Reshaping a minibinder against glucose-1-phosphate thymidylyltransferase

The target was a bacterial glucose-1-phosphate thymidylyltransferase, or possibly one domain of it: MKGIILAGGTGSRLYPLTKVTNKHLLPVGNKPMIYYPIEKLTNSGIEEILIVTGTENMGDVVNLLGSGKNFGCRFTYKVQDEAGGIAQALGLARNFVGDNSMTVILGDNIFEADLKDAMKKFDSHGAQILIKEVDAPERFGVAEIDGDQIKGIEEKPAHPKSKFAVTGIYIYPPDVFDIIETLEPSNRGELEITDVNNHYIRQGRMKYSVLKGWWTDAGTPDSYKRANELAAKTF

The starting design was a 76-residue minibinder: GWNQRFLRLLDRYLAVFAKLEKARAANRAGPSEELEDLIAEYEEQLAEIEDEIEEFEEAYLEFGVLKRDGLVTDDQ

Predicted complex (target, then binder):
Amino acid sequence: MKGIILAGGTGSRLYPLTKVTNKHLLPVGNKPMIYYPIEKLTNSGIEEILIVTGTENMGDVVNLLGSGKNFGCRFTYKVQDEAGGIAQALGLARNFVGDNSMTVILGDNIFEADLKDAMKKFDSHGAQILIKEVDAPERFGVAEIDGDQIKGIEEKPAHPKSKFAVTGIYIYPPDVFDIIETLEPSNRGELEITDVNNHYIRQGRMKYSVLKGWWTDAGTPDSYKRANELAAKTF
Amino acid sequence: GWNQRFLRLLDRYLAVFAKLEKARAANRAGPSEELEDLIAEYEEQLAEIEDEIEEFEEAYLEFGVLKRDGLVTDDQ
Repeated sequence: MKGIILAGGTGSRLYPLTKVTNKHLLPVGNKPMIYYPIEKLTNSGIEEILIVTGTENMGDVVNLLGSGKNFGCRFTYKVQDEAGGIAQALGLARNFVGDNSMTVILGDNIFEADLKDAMKKFDSHGAQILIKEVDAPERFGVAEIDGDQIKGIEEKPAHPKSKFAVTGIYIYPPDVFDIIETLEPSNRGELEITDVNNHYIRQGRMKYSVLKGWWTDAGTPDSYKRANELAAKTF
Repeated sequence: GWNQRFLRLLDRYLAVFAKLEKARAANRAGPSEELEDLIAEYEEQLAEIEDEIEEFEEAYLEFGVLKRDGLVTDDQ
């Protein structure tokens, strides 16, 4: 099992905090935002982590994180040159991952639960997503659930069919890279992770877990404030 | 800590930005030199806050490296 942190994007919604500083280095509670997903991976026994970042301010990311020694792991770095979407960023991990399964976390996702139970449930014949019931799911991919089955995921729907947001936490077998190569860009010109997940769902190869405890992104002023409040109470 | 200062700087920026957007909307509906002058004043205030943020973030990142290396603590 290898770890992947996707820390791309410009952080434009947190401007001006992101004018000269990578969003994922901004503090949440008493540590940089990216430390939270790193520690979730290392606490689950993952020793090799790929950091995918954009070109802007990447020197600060490498300078702060270093080799991974201070986290008890080994970092590899890859650069996403353009805003091609989350699935494109993940696709950069092919050679790093090889034939291993992977746990992928978006670098701005902050959450209370550990990943040990989700990893025990993981079956390398398919993929696994983590979902969370939220009050305002339209900001996220929304999962339609029918008992133990996932019917589909709709990206940022105007009229959500459920309150289950798909979190930025994914567990994939190595065939995910072949799926990414088949993707067409979305209406916004990006390779979407939702399309990868829907491909697994159509194959009957997607499982889900409900993430226990609180979860938030930290990519907007409101969610950044919320992440700071929750982290201060929890960590 | 550092996060509280980031939050205060963000709040200051957003408060001035809300005033700027209100002035811009009013100027689109009824252009005036008074509104254009007010817009310019708010734009200057935002630029000053951006400069404060930049200086603060440089100190924060330097502290982050020192803390990683065990040379300082959050109490310093």

The binder presented two helices to the site. The first lay across the target's Tyr15, Pro16, Leu17 and Pro27 and reached a helix bearing Pro221, Tyr224, Lys225 and Asn228. The second ran from the target's Lys19 and Thr21, past Leu25, to Asn63 and Leu64. All structures and outcomes here came from computer prediction, with no laboratory measurement behind them. Each variant was built on the best design so far, called the reference, and compared with it.

1. Y60F, in the second helix, was predicted to stabilize the complex. The binder's Tyr60 had hydrogen-bonded to the backbone of the target's Leu25 and packed against Pro27. Phenylalanine, lacking the hydroxyl, gave up that bond and settled against the target's Leu26, Pro27, Lys31 and Pro32. Broader nonpolar contact apparently repaid the loss, and this variant became the reference.

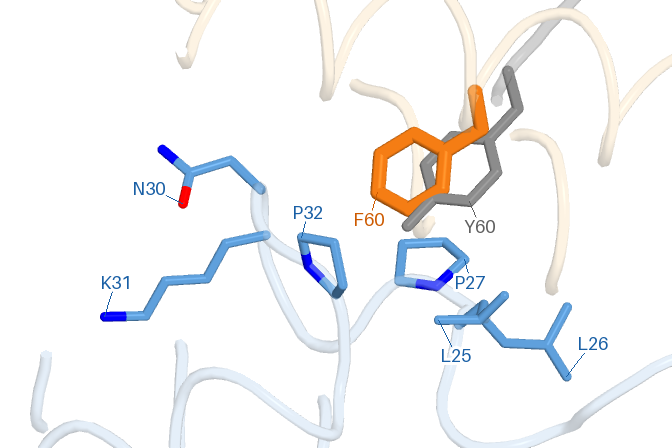
Y60F beside the target's Leu25, Leu26, Pro27 and Pro32, with the old side chain gray, the new one orange and target residues blue. The close-ups each come from a single predicted structure, whose polar contacts are dashed; the description keeps to bonds found in a majority of the models.

2. F60H, V65Y and R68W together were computed to be strongly unfavorable. In the reference, the binder's Val65 touched the target's Asn63, while Arg68 hydrogen-bonded to the backbone of Asn63 and met Asn70. The variant could not be placed reliably. A more polar ring at 60 or added bulk at 65 and 68 might have been responsible, and the reference stood.

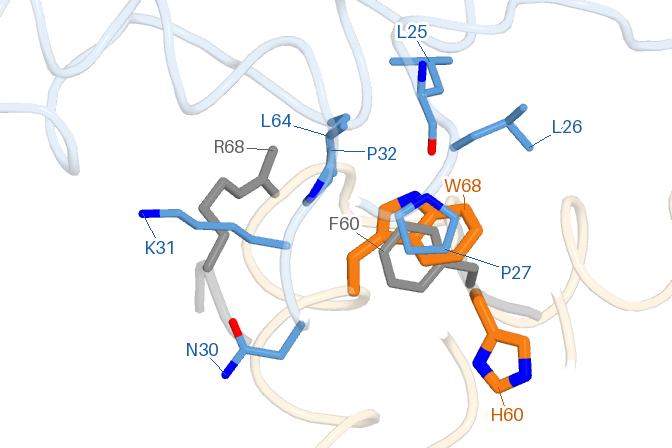
R68W and F60H, laid onto the reference pose, near the target's Leu26, Pro27, Pro32 and Leu64.

3. F6Y, Y13F and L14W, all in the first helix, were predicted to destabilize the complex greatly. Tyrosine at 6 kept the target's Pro27 and Tyr224 but lost Leu26, and phenylalanine at 13 kept Pro16 but lost Leu17. Tryptophan at 14 touched the same prolines as leucine had, Pro16 and Pro221. The helix may have fitted less snugly, though no one substitution could be blamed. None was kept.

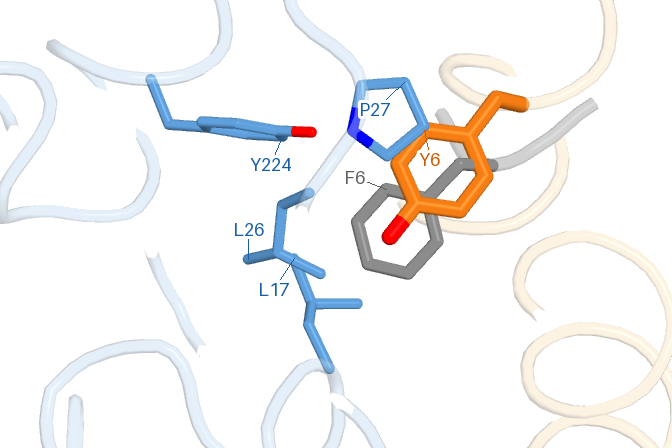
F6Y among the target's Leu17, Leu26, Pro27 and Tyr224.

4. For F60V, G64V and V65S, the computed effect was very unfavorable. No dependable pose emerged. The substitutions removed the ring that had covered the target's Leu26 and Pro27, put a branched side chain where glycine had skimmed Tyr35 and Leu64, and made the contact with Asn63 polar. Any of these could have mattered, and all were dropped.

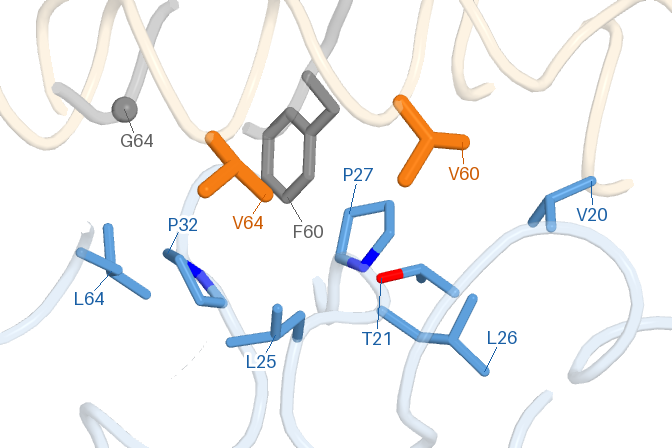
F60V and G64V near the target's Leu25, Pro27, Pro32 and Leu64.

5. L10P was predicted to destabilize the complex. The binder's Leu10 had rested on the target's Pro221 and Tyr224, whereas proline touched Leu17 instead. The binder's Trp2 and Asn3 also slipped off the target's Pro27. Proline lacks the backbone NH that a helix needs, so it probably disturbed the first helix as well as shortening its reach. Leucine stayed.

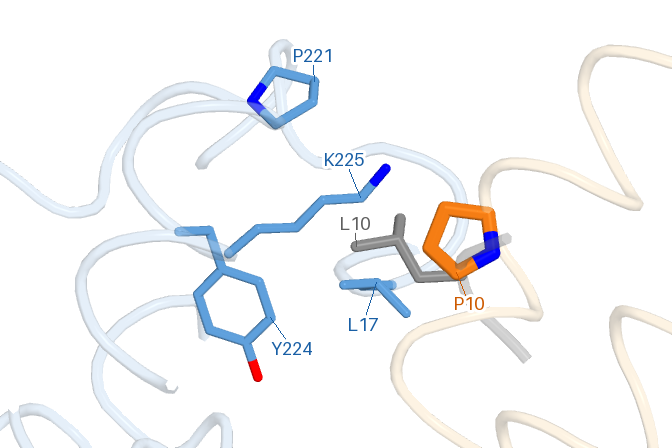
L10P with the target's Leu17, Pro221 and Tyr224.

6. F17Y was computed to be essentially neutral. Like the binder's Phe17, tyrosine packed on the target's Pro16, and its hydroxyl added a hydrogen bond to Tyr15. Such a bond can gain little when it merely replaces bonds to water, which may have been the case here. The reference kept phenylalanine.

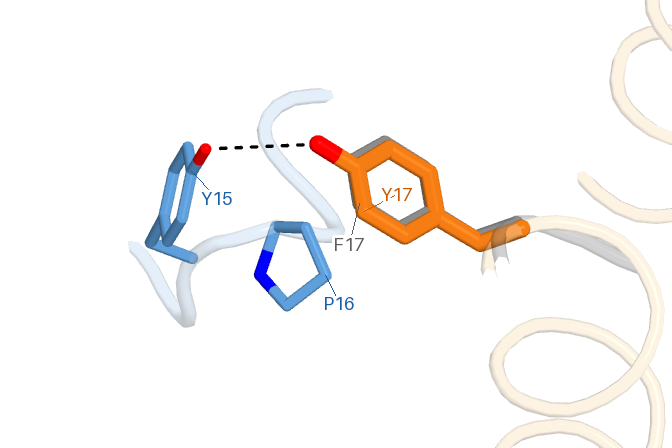
F17Y next to the target's Tyr15 and Pro16.

7. N3L, R68T and D74N brought a large predicted destabilization. The binder's Asn3 had hydrogen-bonded to the target's Asn228 and Arg68 to the backbone of Asn63, while Asp74, in a loop, only grazed Asn30. The variant's position was too uncertain to read new contacts. Leucine's side chain cannot hydrogen-bond and threonine lacks arginine's reach, so both were plausible causes. The reference was unchanged.

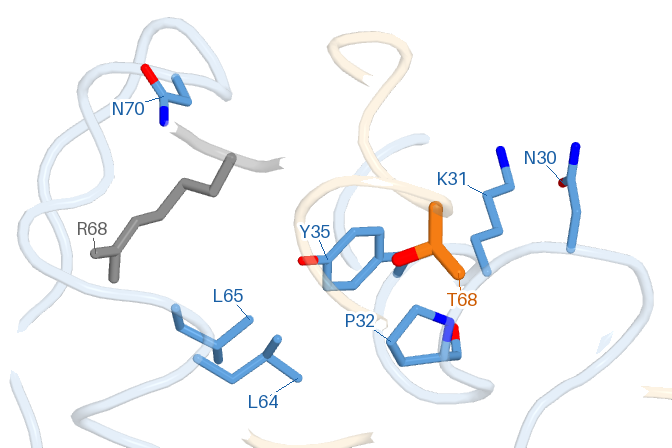
R68T, laid onto the reference pose, near the target's Tyr35, Leu64 and Asn70.

8. R68K on its own was computed to be highly unfavorable. Arginine had engaged the target's Asn63 backbone and Asn70, but lysine held no lasting contact with the target. Both are positively charged, so charge was evidently not enough. The longer arginine, with its flat guanidinium group and several hydrogen-bond donors, seemed to provide the geometry this site needed, and it was retained.

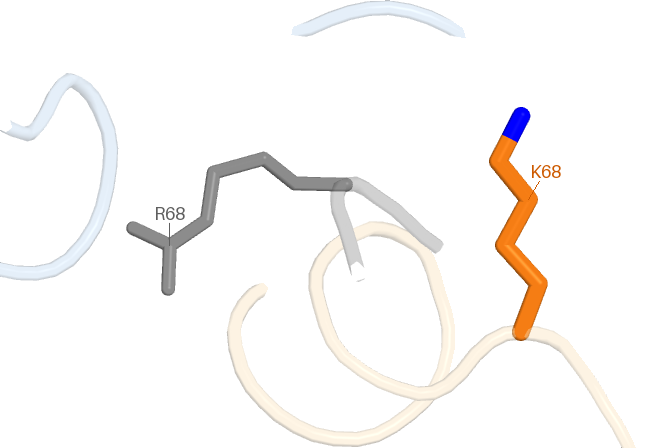
R68K, with the old binder laid onto the new pose and no target residue close enough to draw.

9. The combination of L7F, E50L and E57W was predicted to destabilize the complex. Phenylalanine at 7 kept leucine's partners on the target, Tyr224, Lys225 and Asn228. Leucine at 50 still touched the target's Lys19, but without a complementary charge. Tryptophan at 57 packed on the target's Thr21, Leu25 and Leu26, giving up glutamate's hydrogen bonds to Thr21. The new packing may not have made up for the lost polar interactions, and the variant was set aside.

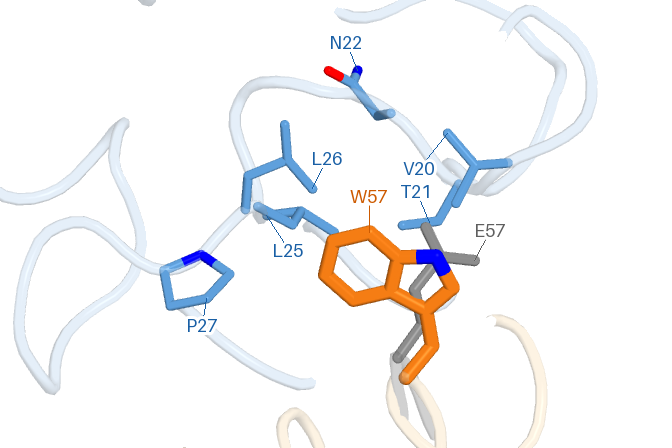
E57W near the target's Val20, Thr21, Leu25 and Leu26.

10. W2D, G64A and R68H were computed to be very unfavorable as a set. Aspartate at 2 barely reached the target's Pro27, on which tryptophan had packed, and alanine at 64 met Pro32. Histidine at 68 lay against the target's Asn70 and Phe71 without arginine's hydrogen bonds. That loss echoed R68K, although the other substitutions may have contributed. The reference remained.

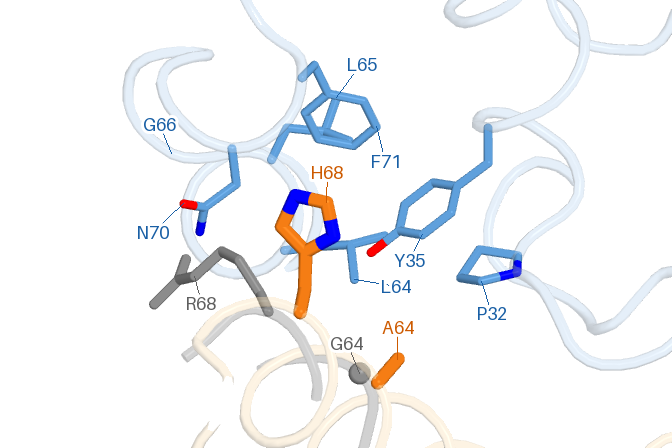
R68H and G64A near the target's Pro32, Leu64, Asn70 and Phe71.

11. L46A, F60Y and G64S were jointly predicted to stabilize the complex. Position 46 had no consistent target contact before or after. The restored Tyr60 packed on the target's Leu26, Pro27 and Pro32, much as phenylalanine had, and Ser64 lightly brushed Pro32, Tyr35 and Leu64. Nearby, the binder's Val65 gained the target's Leu64, and Lys67 hydrogen-bonded to the backbone of Asn30. This end of the helix may have seated better, but the contacts did not single out a cause. All three substitutions entered the new reference.

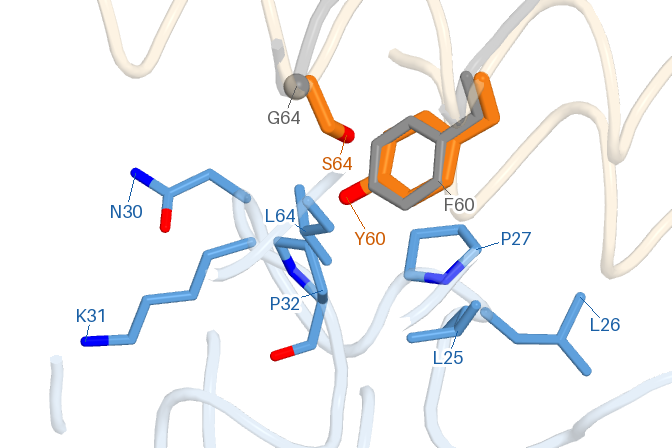
F60Y and G64S with the target's Leu26, Pro27, Pro32 and Leu64.

12. With N3L, F6V and L7S, the predicted destabilization was large. Leucine at 3 stayed near the target's Pro27 and Gly29 but lost the hydrogen bond to Asn228. Valine at 6 touched the target's Leu17 in place of Leu26 and Tyr224, and serine at 7 scarcely reached Lys225, where leucine had also covered Tyr224 and Asn228. The smaller side chains probably left this patch underfilled. None was carried forward.

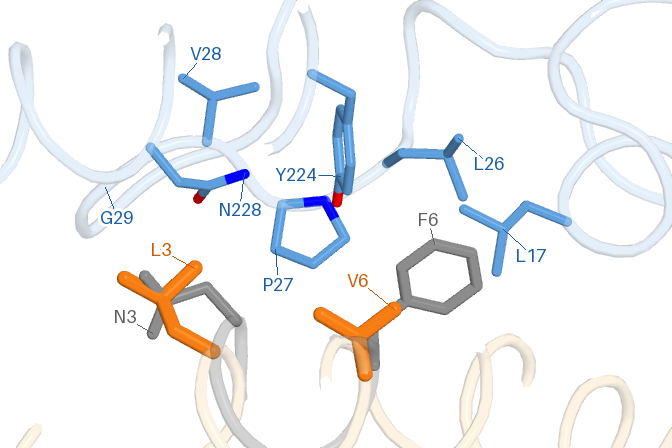
F6V and N3L near the target's Leu26, Pro27, Tyr224 and Asn228.

13. The single substitution D11W was computed to be strongly unfavorable. The binder's Asp11 had formed a salt bridge with the target's Lys225. Tryptophan spread over Tyr224, Lys225 and Asn228, but could not pair with the charge. The salt bridge seemed worth more than the extra surface, though the ring's bulk may also have hurt. Aspartate stayed.

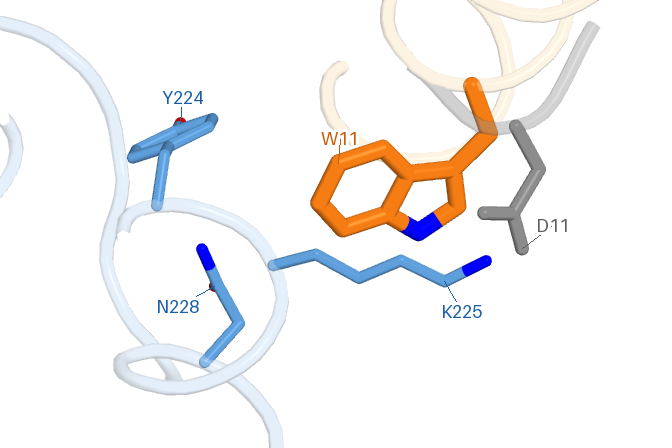
D11W by the target's Tyr224, Lys225 and Asn228, with the old binder laid onto the new pose.

14. F17E was predicted to destabilize the complex. Phenylalanine had packed on the target's Pro16, while glutamate found no stable partner, and the binder's Leu10 lost the target's Pro221. Since tyrosine had been tolerated here, the likely requirement was a ring or similar nonpolar surface against the proline. Phe17 was kept.

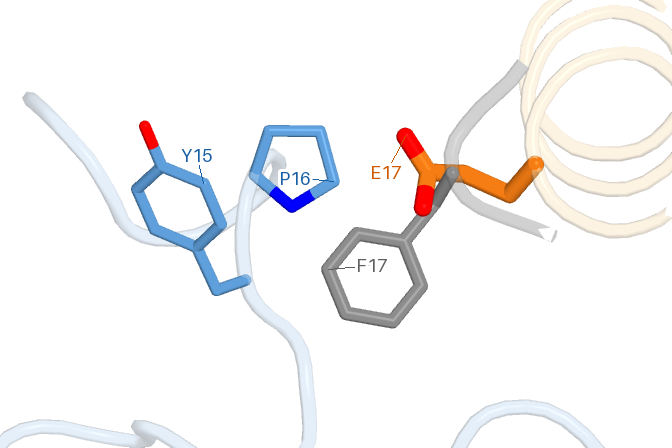
F17E beside the target's Tyr15 and Pro16.

15. V65I left the computed stability about the same. Isoleucine packed on the target's Asn63 and Leu64 just as valine had, while the binder's Leu61 lost its contact with Leu64. The extra carbon apparently added nothing useful, and valine remained.

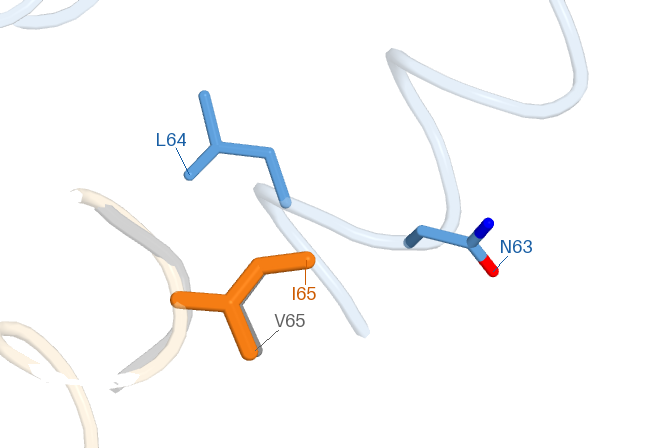
V65I against the target's Asn63 and Leu64.

The best design overall was variant 11, which was predicted to form a far more stable complex than the start, with a confidently modelled interface. Because position 60 had returned to tyrosine, it differed from the start only by L46A and G64S: GWNQRFLRLLDRYLAVFAKLEKARAANRAGPSEELEDLIAEYEEQAAEIEDEIEEFEEAYLEFSVLKRDGLVTDDQ

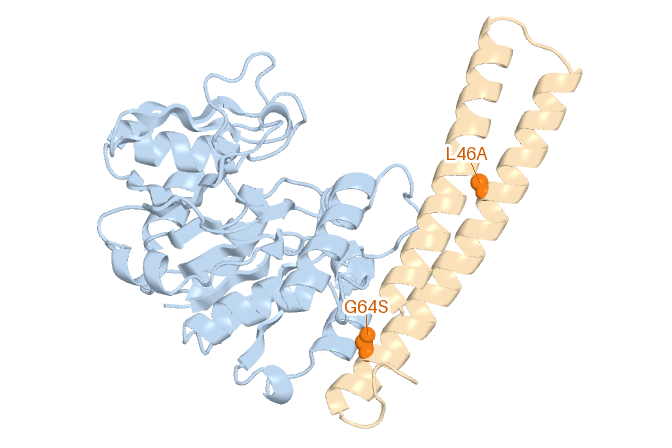
The final complex, with the target pale blue, the binder pale orange and the side chains that differ from the start as orange spheres.

For this target, the predictions favored nonpolar packing held in place by specific polar contacts. Single substitutions gave the firmest evidence: the binder did best with arginine at 68 for the target's backbone around Asn63, aspartate at 11 for Lys225, leucine at 10 against Pro221, and phenylalanine or tyrosine at 17 against Pro16. Position 60 suited an aromatic ring over the target's Leu26, Pro27 and Pro32, with phenylalanine ahead when changed alone and tyrosine serving alongside Ala46 and Ser64. Valine and isoleucine did about equally well at 65.

Grouped substitutions suggested, less firmly, keeping the binder's Phe6 and Leu7 against the target's Tyr224, Asn3 bonded to Asn228, and Glu57 bonded to Thr21. The predictions argued against proline within the first helix, a negative charge facing the target's Pro16, lysine as a stand-in for the binder's Arg68, and trading a salt bridge or well-placed hydrogen bonds for a bulky ring.